# Editing a minibinder against the NorC carrier domain

The target is the carrier domain of NorC, a protein of the spectinabilin polyketide synthase system of *Streptomyces orinoci*.

Target sequence: LPESERERAVLHTVCEQAAVVLNLTSAADLDTGKAFTDLGFVSMTAMELRNRLATATGIRLTPTAAFDHPTPEKLAAHLLSRL

Starting binder sequence: MKLTQKQIKNILERKEGTANSLFEDVERFKGDPEGAESTKKIIYEFKGDFFAFADMVKKQGVNDENLKIINKITDAIPELIALQ

A model of the two together, with the target as the first chain:
Amino acid sequence: LPESERERAVLHTVCEQAAVVLNLTSAADLDTGKAFTDLGFVSMTAMELRNRLATATGIRLTPTAAFDHPTPEKLAAHLLSRL
Amino acid sequence: MKLTQKQIKNILERKEGTANSLFEDVERFKGDPEGAESTKKIIYEFKGDFFAFADMVKKQGVNDENLKIINKITDAIPELIALQ
């Protein structure tokens, strides 16, 4: 896949898993440039997001990954760099 | 606001899943100082988060089933810390 298509696919995965963790009906409403804390994440829901992404991608992520890469765009970029 | 016993159970089961994942992270990041430090930080945040929730629901009133889940997680936390 082209790089831009892979970026969009990874970002979409991050947003879908974030919506699941926050119990939202749609990932489309998430502002991908906002910090996870501004989207309603706290330490424990951020760790749950990491668990889901590690399972979905097979990528080894530290428990604090969503704070270390604090927006959906930044976390997706990190995941893409590890694929 | 008062939580139902079903709501309490659902939240406790999610917290139990987090505890189980932290046990896996301890093993996963052996020999990886950055990952081990990240895991240690989250273990202590989990401890605080869990006991705050447990204290709240005990004051509200918690049924026997949910109290058993609380006790199971309570017993796991010193074990997680000891592995660090």
């Amino acid at each position: 896949l082209p790089e831009s298509e892979r970026e969009r696919a990874v970002l979409h995965t991050v947003c879908e898993q974030a919506a699941v963790v926050l119990n939202l009906t749609s990932a489309a409403d998430l502002d991908t440039g906002k910090a996870f804390t501004d989207l309603g994440f706290v330490s424990m829901t951020a760790m749950e997001l990491r668990n889901r992404l590690a399972t979905a991608t097979g990528i080894r992520l530290t428990p604090t990954a969503a704070f270390d890469h604090p927006t959906p765009e930044k976390l997706a970029a990190h995941l893409l760099s590890r694929l | 606001m008062k939580l139902t016993q079903k709501q309490i159970k659902n939240i406790l089961e999610r917290k139990e899943g987090t505890a189980n994942s932290l046990f896996e992270d301890v093993e996963r990041f052996k020999g990886d100082p950055e990952g081990a430090e990240s895991t240690k930080k989250i273990i202590y945040e989990f401890k605080g988060d869990f006991f705050a929730f447990a204290d709240m629901v005990k004051k509200q009133g918690v049924n026997d089933e949910n109290l058993k889940i609380i006790n199971k997680i309570t017993d796991a936390i010193p074990e997680l810390i000891a592995l660090q």

Every complex described here is modelled, so structures and binding outcomes alike are predictions, not measurements.

## Step 1: R14K and D25Q

Q: Classify the predicted effect of the binder edits R14K and D25Q on affinity: enhancing, neutral or detrimental?

A: Strongly detrimental compared with the template, meaning the best design so far, here the starting binder. In the binder's first helix, Arg14 forms a salt bridge with target Glu48, while Asp25 forms one with target Arg50 and rests against Pro63. The variant has no reliably modelled pose. Lysine keeps its charge and glutamine is neutral, but the loss cannot be assigned to either edit alone. Neither is kept.

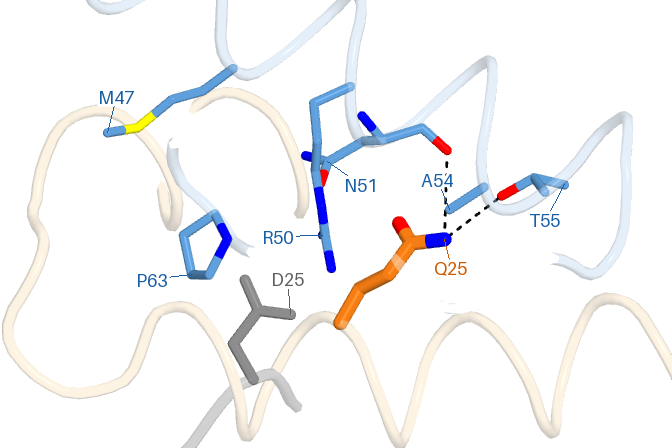
D25Q, with the old side chain in gray, the new one in orange, and target residues including Arg50, Asn51 and Pro63 in blue. Each close-up shows one of several predicted models, with close polar atoms joined by dashes; a bond that most other predictions lack is treated as absent in the text.

## Step 2: D25W

Q: State whether D25W is favourable or unfavourable for predicted binding.

A: Very unfavourable. Binder Asp25 pairs with target Arg50 beside Pro63, and with tryptophan there the binder cannot be placed with confidence. The missing negative charge is a likely cause, and the large ring may add crowding. The template stands.

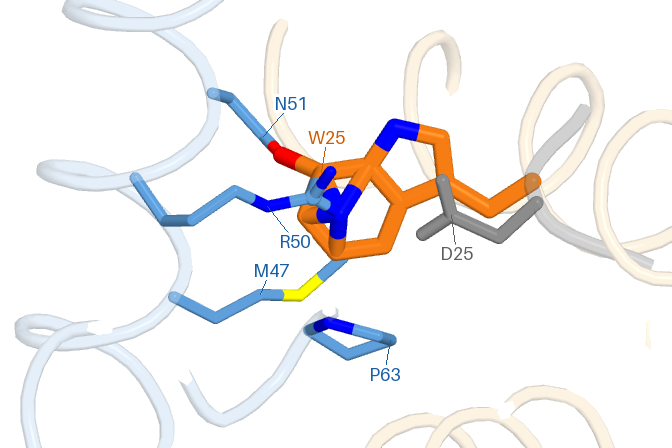
D25W with target Met47, Arg50, Asn51 and Pro63.

## Step 3: F29N

Q: Tell me plainly whether F29N is expected to help or harm binding.

A: It harms, by a wide margin. Phe29, in the binder's first helix, lies against target loop residues Arg60, Thr62 and Pro63. The variant yields no dependable complex, probably because a small polar amide cannot cover the surface that the ring does. Phe29 stays.

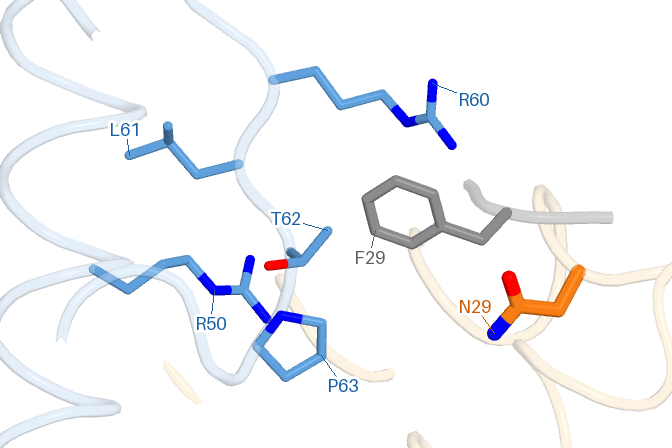
F29N beside target Arg50 and the stretch from Arg60 to Pro63.

## Step 4: D32S

Q: Would swapping the template for the D32S variant improve predicted binding?

A: No, it is a large setback. Asp32 sits in a binder loop and forms a salt bridge with target Arg60. Serine has no charge to offer that arginine, which may be why the variant's pose is uncertain. The edit is dropped.

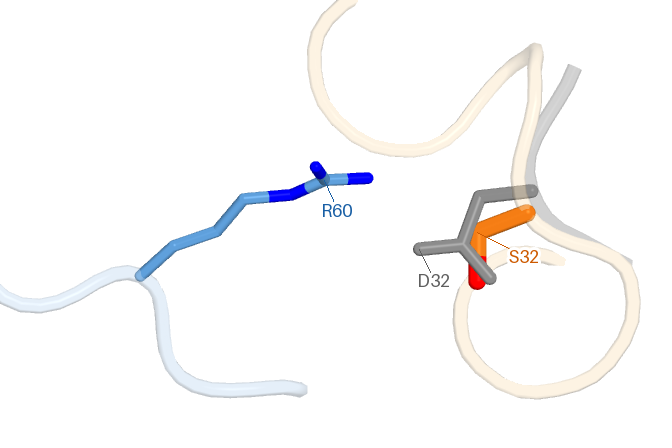
D32S near target Arg60, with the variant laid onto the template's pose.

## Step 5: S38F

Q: Should S38F be considered a gain-of-binding variant in the predictions?

A: No, it is predicted to lose binding heavily. Ser38, in the binder's second helix, nestles against target Thr62 and Thr64 and hydrogen-bonds to both the backbone and side chain of Thr64. No convincing pose emerges with phenylalanine, which lacks the hydroxyl and is probably too big for so close an approach. Ser38 is retained.

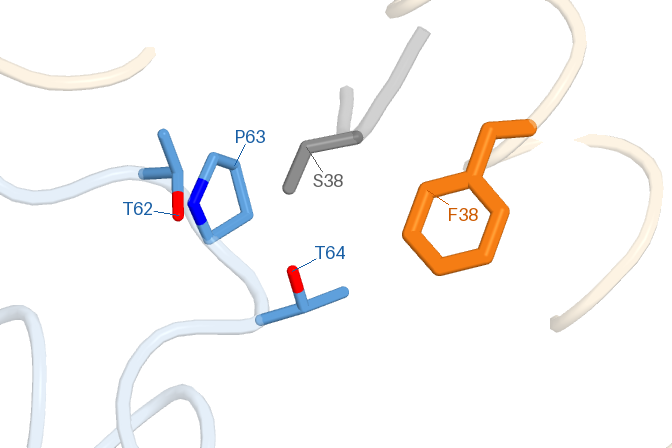
S38F overlaid on the template's pose, with target Thr62, Pro63 and Thr64.

## Step 6: D25N

Q: Is the computed effect of D25N on affinity enhancing, neutral or detrimental?

A: Strongly detrimental. Asparagine nearly matches binder Asp25 in size but cannot reproduce its salt bridge to target Arg50, and the binder's placement becomes unreliable. Such a conservative edit points to charge as the property that matters here. The template is unchanged.

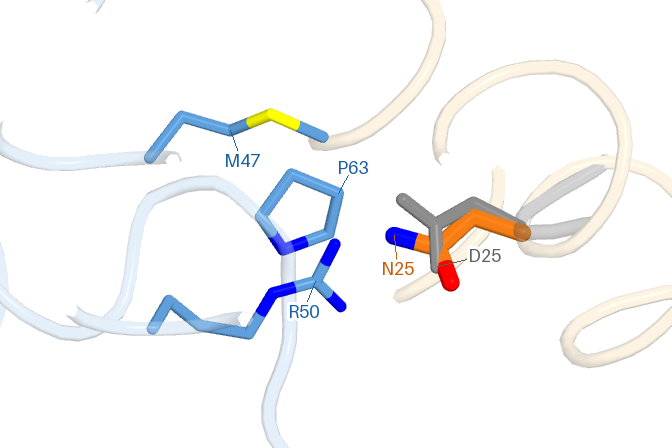
D25N overlaid on the template's pose, with target Met47, Arg50 and Pro63.

## Step 7: D49K

Q: State whether D49K is favourable or unfavourable for modelled binding.

A: Highly unfavourable. Asp49, in the binder's second helix, leans on target Met44, while the lysine variant has no well-defined pose. The edit reverses the charge and lengthens the side chain, but contact with a neutral methionine does not explain so large a drop. Asp49 stays.

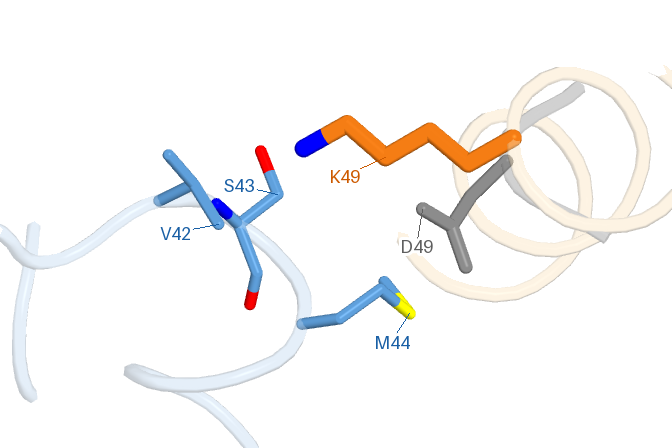
D49K laid onto the template's pose, with target Val42, Ser43 and Met44.

## Step 8: T39S

Q: Put plainly, is T39S predicted to help or harm binding?

A: It harms, though less than the preceding edits. Thr39, in the binder's second helix, only grazes target Pro63, yet with serine the complex is no longer modelled with confidence. That faint contact explains little; the lost methyl group might instead support the binder's own packing. Threonine is kept.

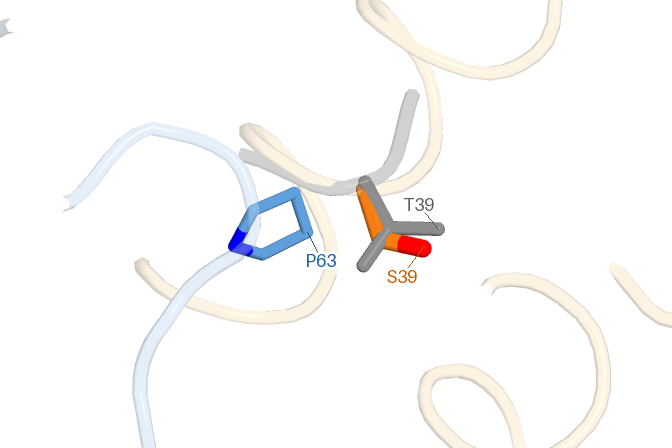
T39S next to target Pro63.

## Step 9: D25V

Q: Would replacing the template with the D25V variant improve expected binding?

A: No, it is a major setback. Valine at binder position 25 could in principle touch target Pro63 as aspartate does, but it cannot form the salt bridge with target Arg50, and no trustworthy pose results. Like glutamine, tryptophan and asparagine, it removes the negative charge, the likely common fault. Asp25 remains.

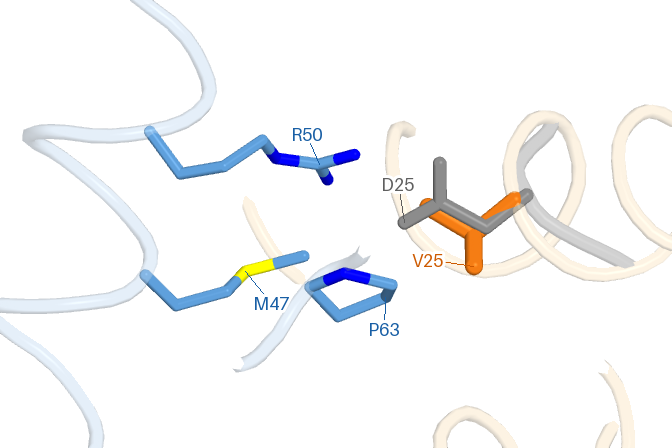
D25V laid onto the template's pose, with target Met47, Arg50 and Pro63.

## Step 10: F29V

Q: Does F29V count as a predicted gain-of-binding variant?

A: No, predicted binding falls sharply. Binder Phe29 spans target Arg60, Thr62 and Pro63, whereas valine leaves the docking in doubt. Hydrophobicity alone seems insufficient, and the ring's reach and flat face probably matter. The edit is discarded.

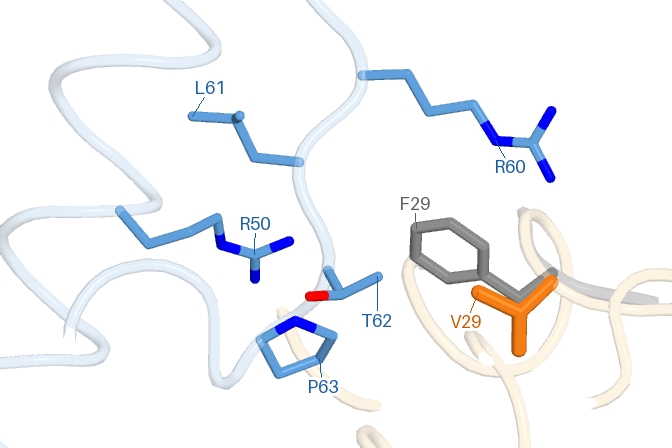
F29V overlaid on the template's pose, with target residues including Arg60, Thr62 and Pro63.

## Step 11: R28Y

Q: Classify the effect of R28Y on predicted affinity: enhancing, neutral or detrimental?

A: Enhancing. Arg28, in the binder's first helix, holds a positive charge close to that of target Arg50. Tyr28 instead lies against target Arg60, so the edit plausibly trades repulsion for packing. Target Arg60 also changes partners, gaining a salt bridge with binder Asp25 while losing its bridge to Asp32 and its contact with Phe29. This variant becomes the template.

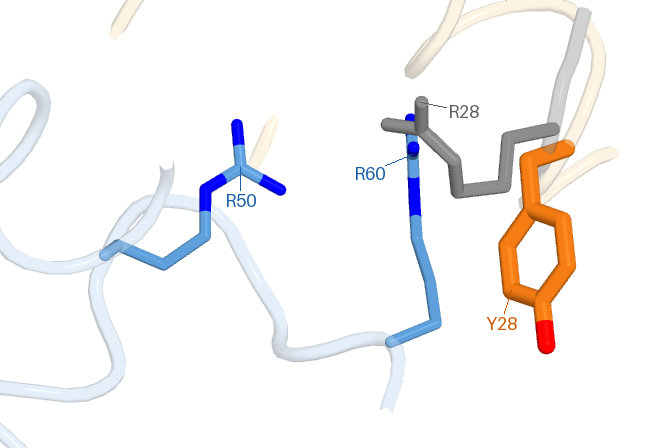
R28Y with target Arg50 and Arg60.

## Step 12: E45R and F46N

Q: State whether E45R together with F46N is favourable or unfavourable for predicted binding.

A: Very favourable. In the template's second helix, Glu45 contacts target Ser43 and Phe46 contacts target Met44. Afterwards, Arg45 rests on target Phe67, a pairing that suits arginine's flat, positive tip, and Asn46 only brushes target Ser43.

Elsewhere, binder Arg14 and Lys15 now lie against target Met44, and Arg14 hydrogen-bonds to the backbone of target Val21. Binder Asp49 leaves Met44, and binder Asp25 loses its bridge to target Arg60. The gain may come from this wider rearrangement, and neither edit can be credited alone. Both enter the template.

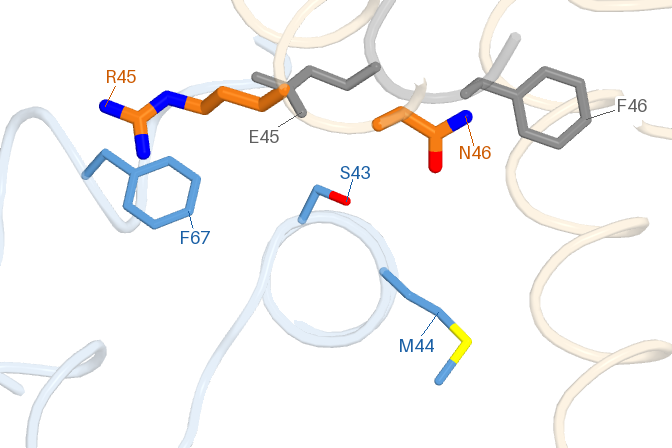
E45R and F46N with target Ser43, Met44 and Phe67.

## Step 13: S38N

Q: Tell me plainly whether S38N helps or harms computed binding.

A: It harms, severely. Binder Ser38 fits against target Thr62 and hydrogen-bonds to Thr64. The variant adopts a different pose, with Asn38 hydrogen-bonding to target Ser43 and touching Met44 and Met47. Together with S38F, this suggests that the original site needs a small hydroxyl side chain, and that even a polar replacement can be too large. Ser38 stays.

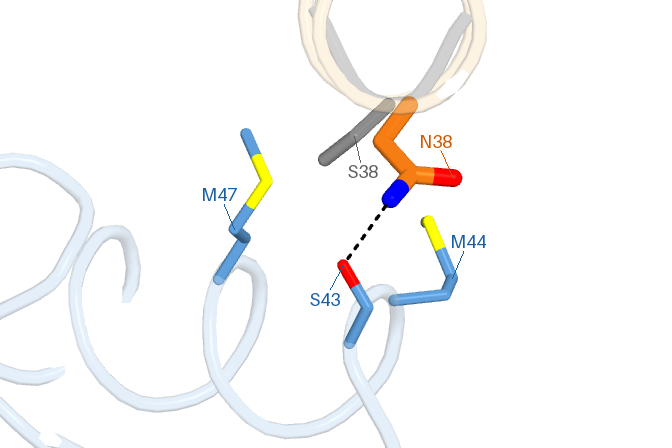
S38N with target Ser43, Met44 and Met47, the old binder laid onto the new pose.

## Step 14: F29S

Q: Would trading the template for the F29S variant improve modelled binding?

A: No, it is a large setback. In this template, Phe29 covers target Thr62 and Pro63, and serine gives no credible complex. Asparagine, valine and serine differ in polarity but all lack the broad ring, which is probably what this loop rewards. Phe29 is kept.

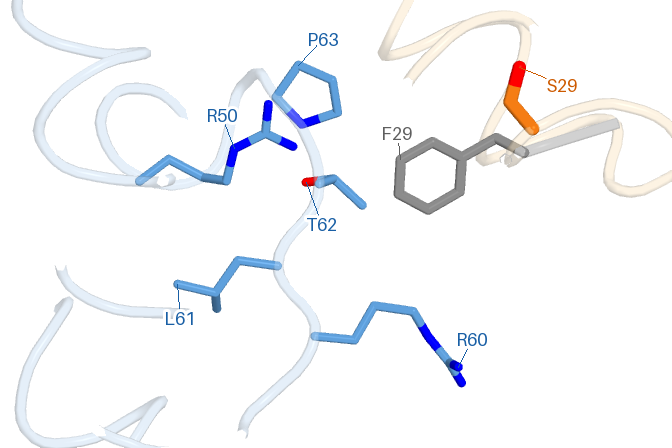
F29S laid onto the template's pose, with target Arg50 and Arg60 through Pro63.

## Step 15: I42M

Q: Should I42M be considered a gain-of-binding variant in the predictions?

A: Yes, it is predicted to gain binding. Ile42, in the binder's second helix, contacts target Ser43, Met47, Pro63, Thr64 and Phe67. Met42 meets the same residues, so new partners do not explain the gain. Its flexible, unbranched chain may simply fit this largely nonpolar patch better. The edit joins the template.

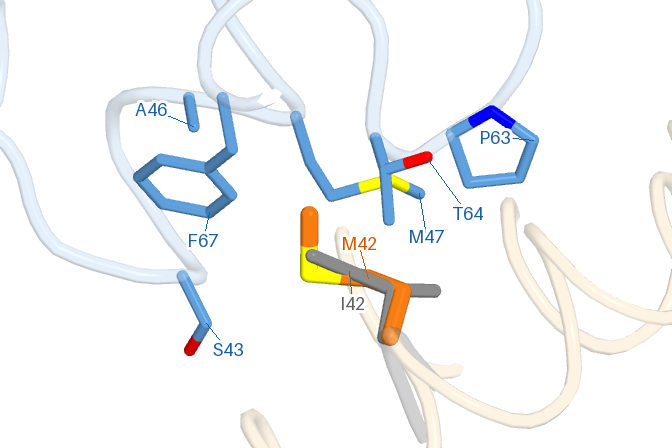
I42M among target Ser43, Ala46, Met47, Pro63, Thr64 and Phe67.

## Step 16: T39V

Q: Classify the expected effect of T39V on affinity: enhancing, neutral or detrimental?

A: About neutral. Binder Thr39 scarcely reaches target Pro63, whereas the similarly shaped but nonpolar Val39 sits against it, as binder Leu22 now does too. The added contact brings no clear predicted benefit, so the template keeps Thr39.

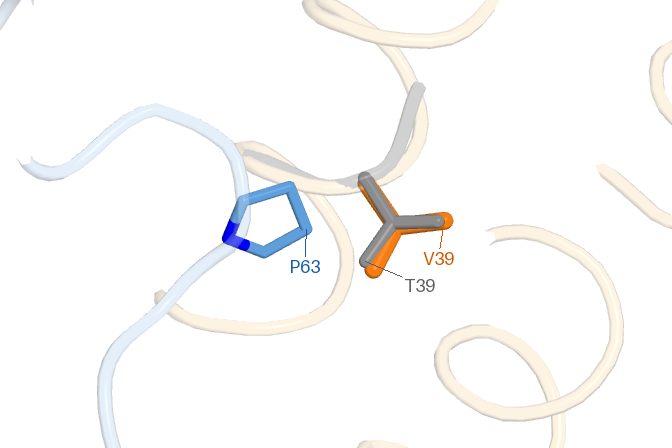
T39V beside target Pro63.

## The design with R28Y, I42M, E45R and F46N

The best design overall comes from step 15, and its predicted binding is far better than that of the starting binder. Its interface is modelled with confidence.

Final sequence: MKLTQKQIKNILERKEGTANSLFEDVEYFKGDPEGAESTKKMIYRNKGDFFAFADMVKKQGVNDENLKIINKITDAIPELIALQ

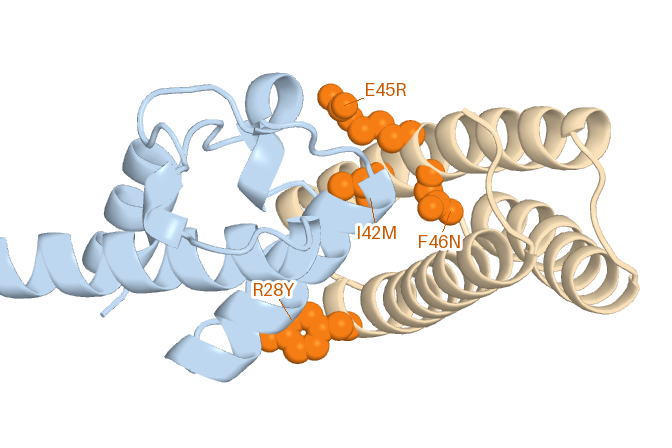
The whole final complex, with the target in pale blue, the binder in pale orange and the side chains changed by R28Y, I42M, E45R and F46N as orange spheres.

## What this target wants from a binder

On the binder's first helix, the predictions favour a negative charge at position 25 facing target Arg50, tyrosine over arginine at 28 beside target Arg60, and a broad ring at 29, which in the final model covers target Arg60, Thr62 and Pro63. Binder Arg14 engages target Val21, Met44 and Glu48, though no step isolates its contribution. Binder Thr18 and Leu22 on target Met47, Lys15 on target Met44 and Ser21 on target Asn51 are untested contacts.

On the second helix, they favour a small hydroxyl at 38 to hydrogen-bond with target Thr62 and Thr64, and methionine at 42 against the patch around target Met47 and Phe67. Binder Arg45, resting on Phe67, is favoured jointly with Asn46. Binder Asp49 hydrogen-bonds to target Ser43 in the final model, and position 39 accepts threonine or valine.

The predictions argue against neutralising binder Asp25, shrinking Phe29, enlarging Ser38 or placing a positive charge near target Arg50. In the starting binder, they also disfavour serine at 32 or 39 and lysine at 49.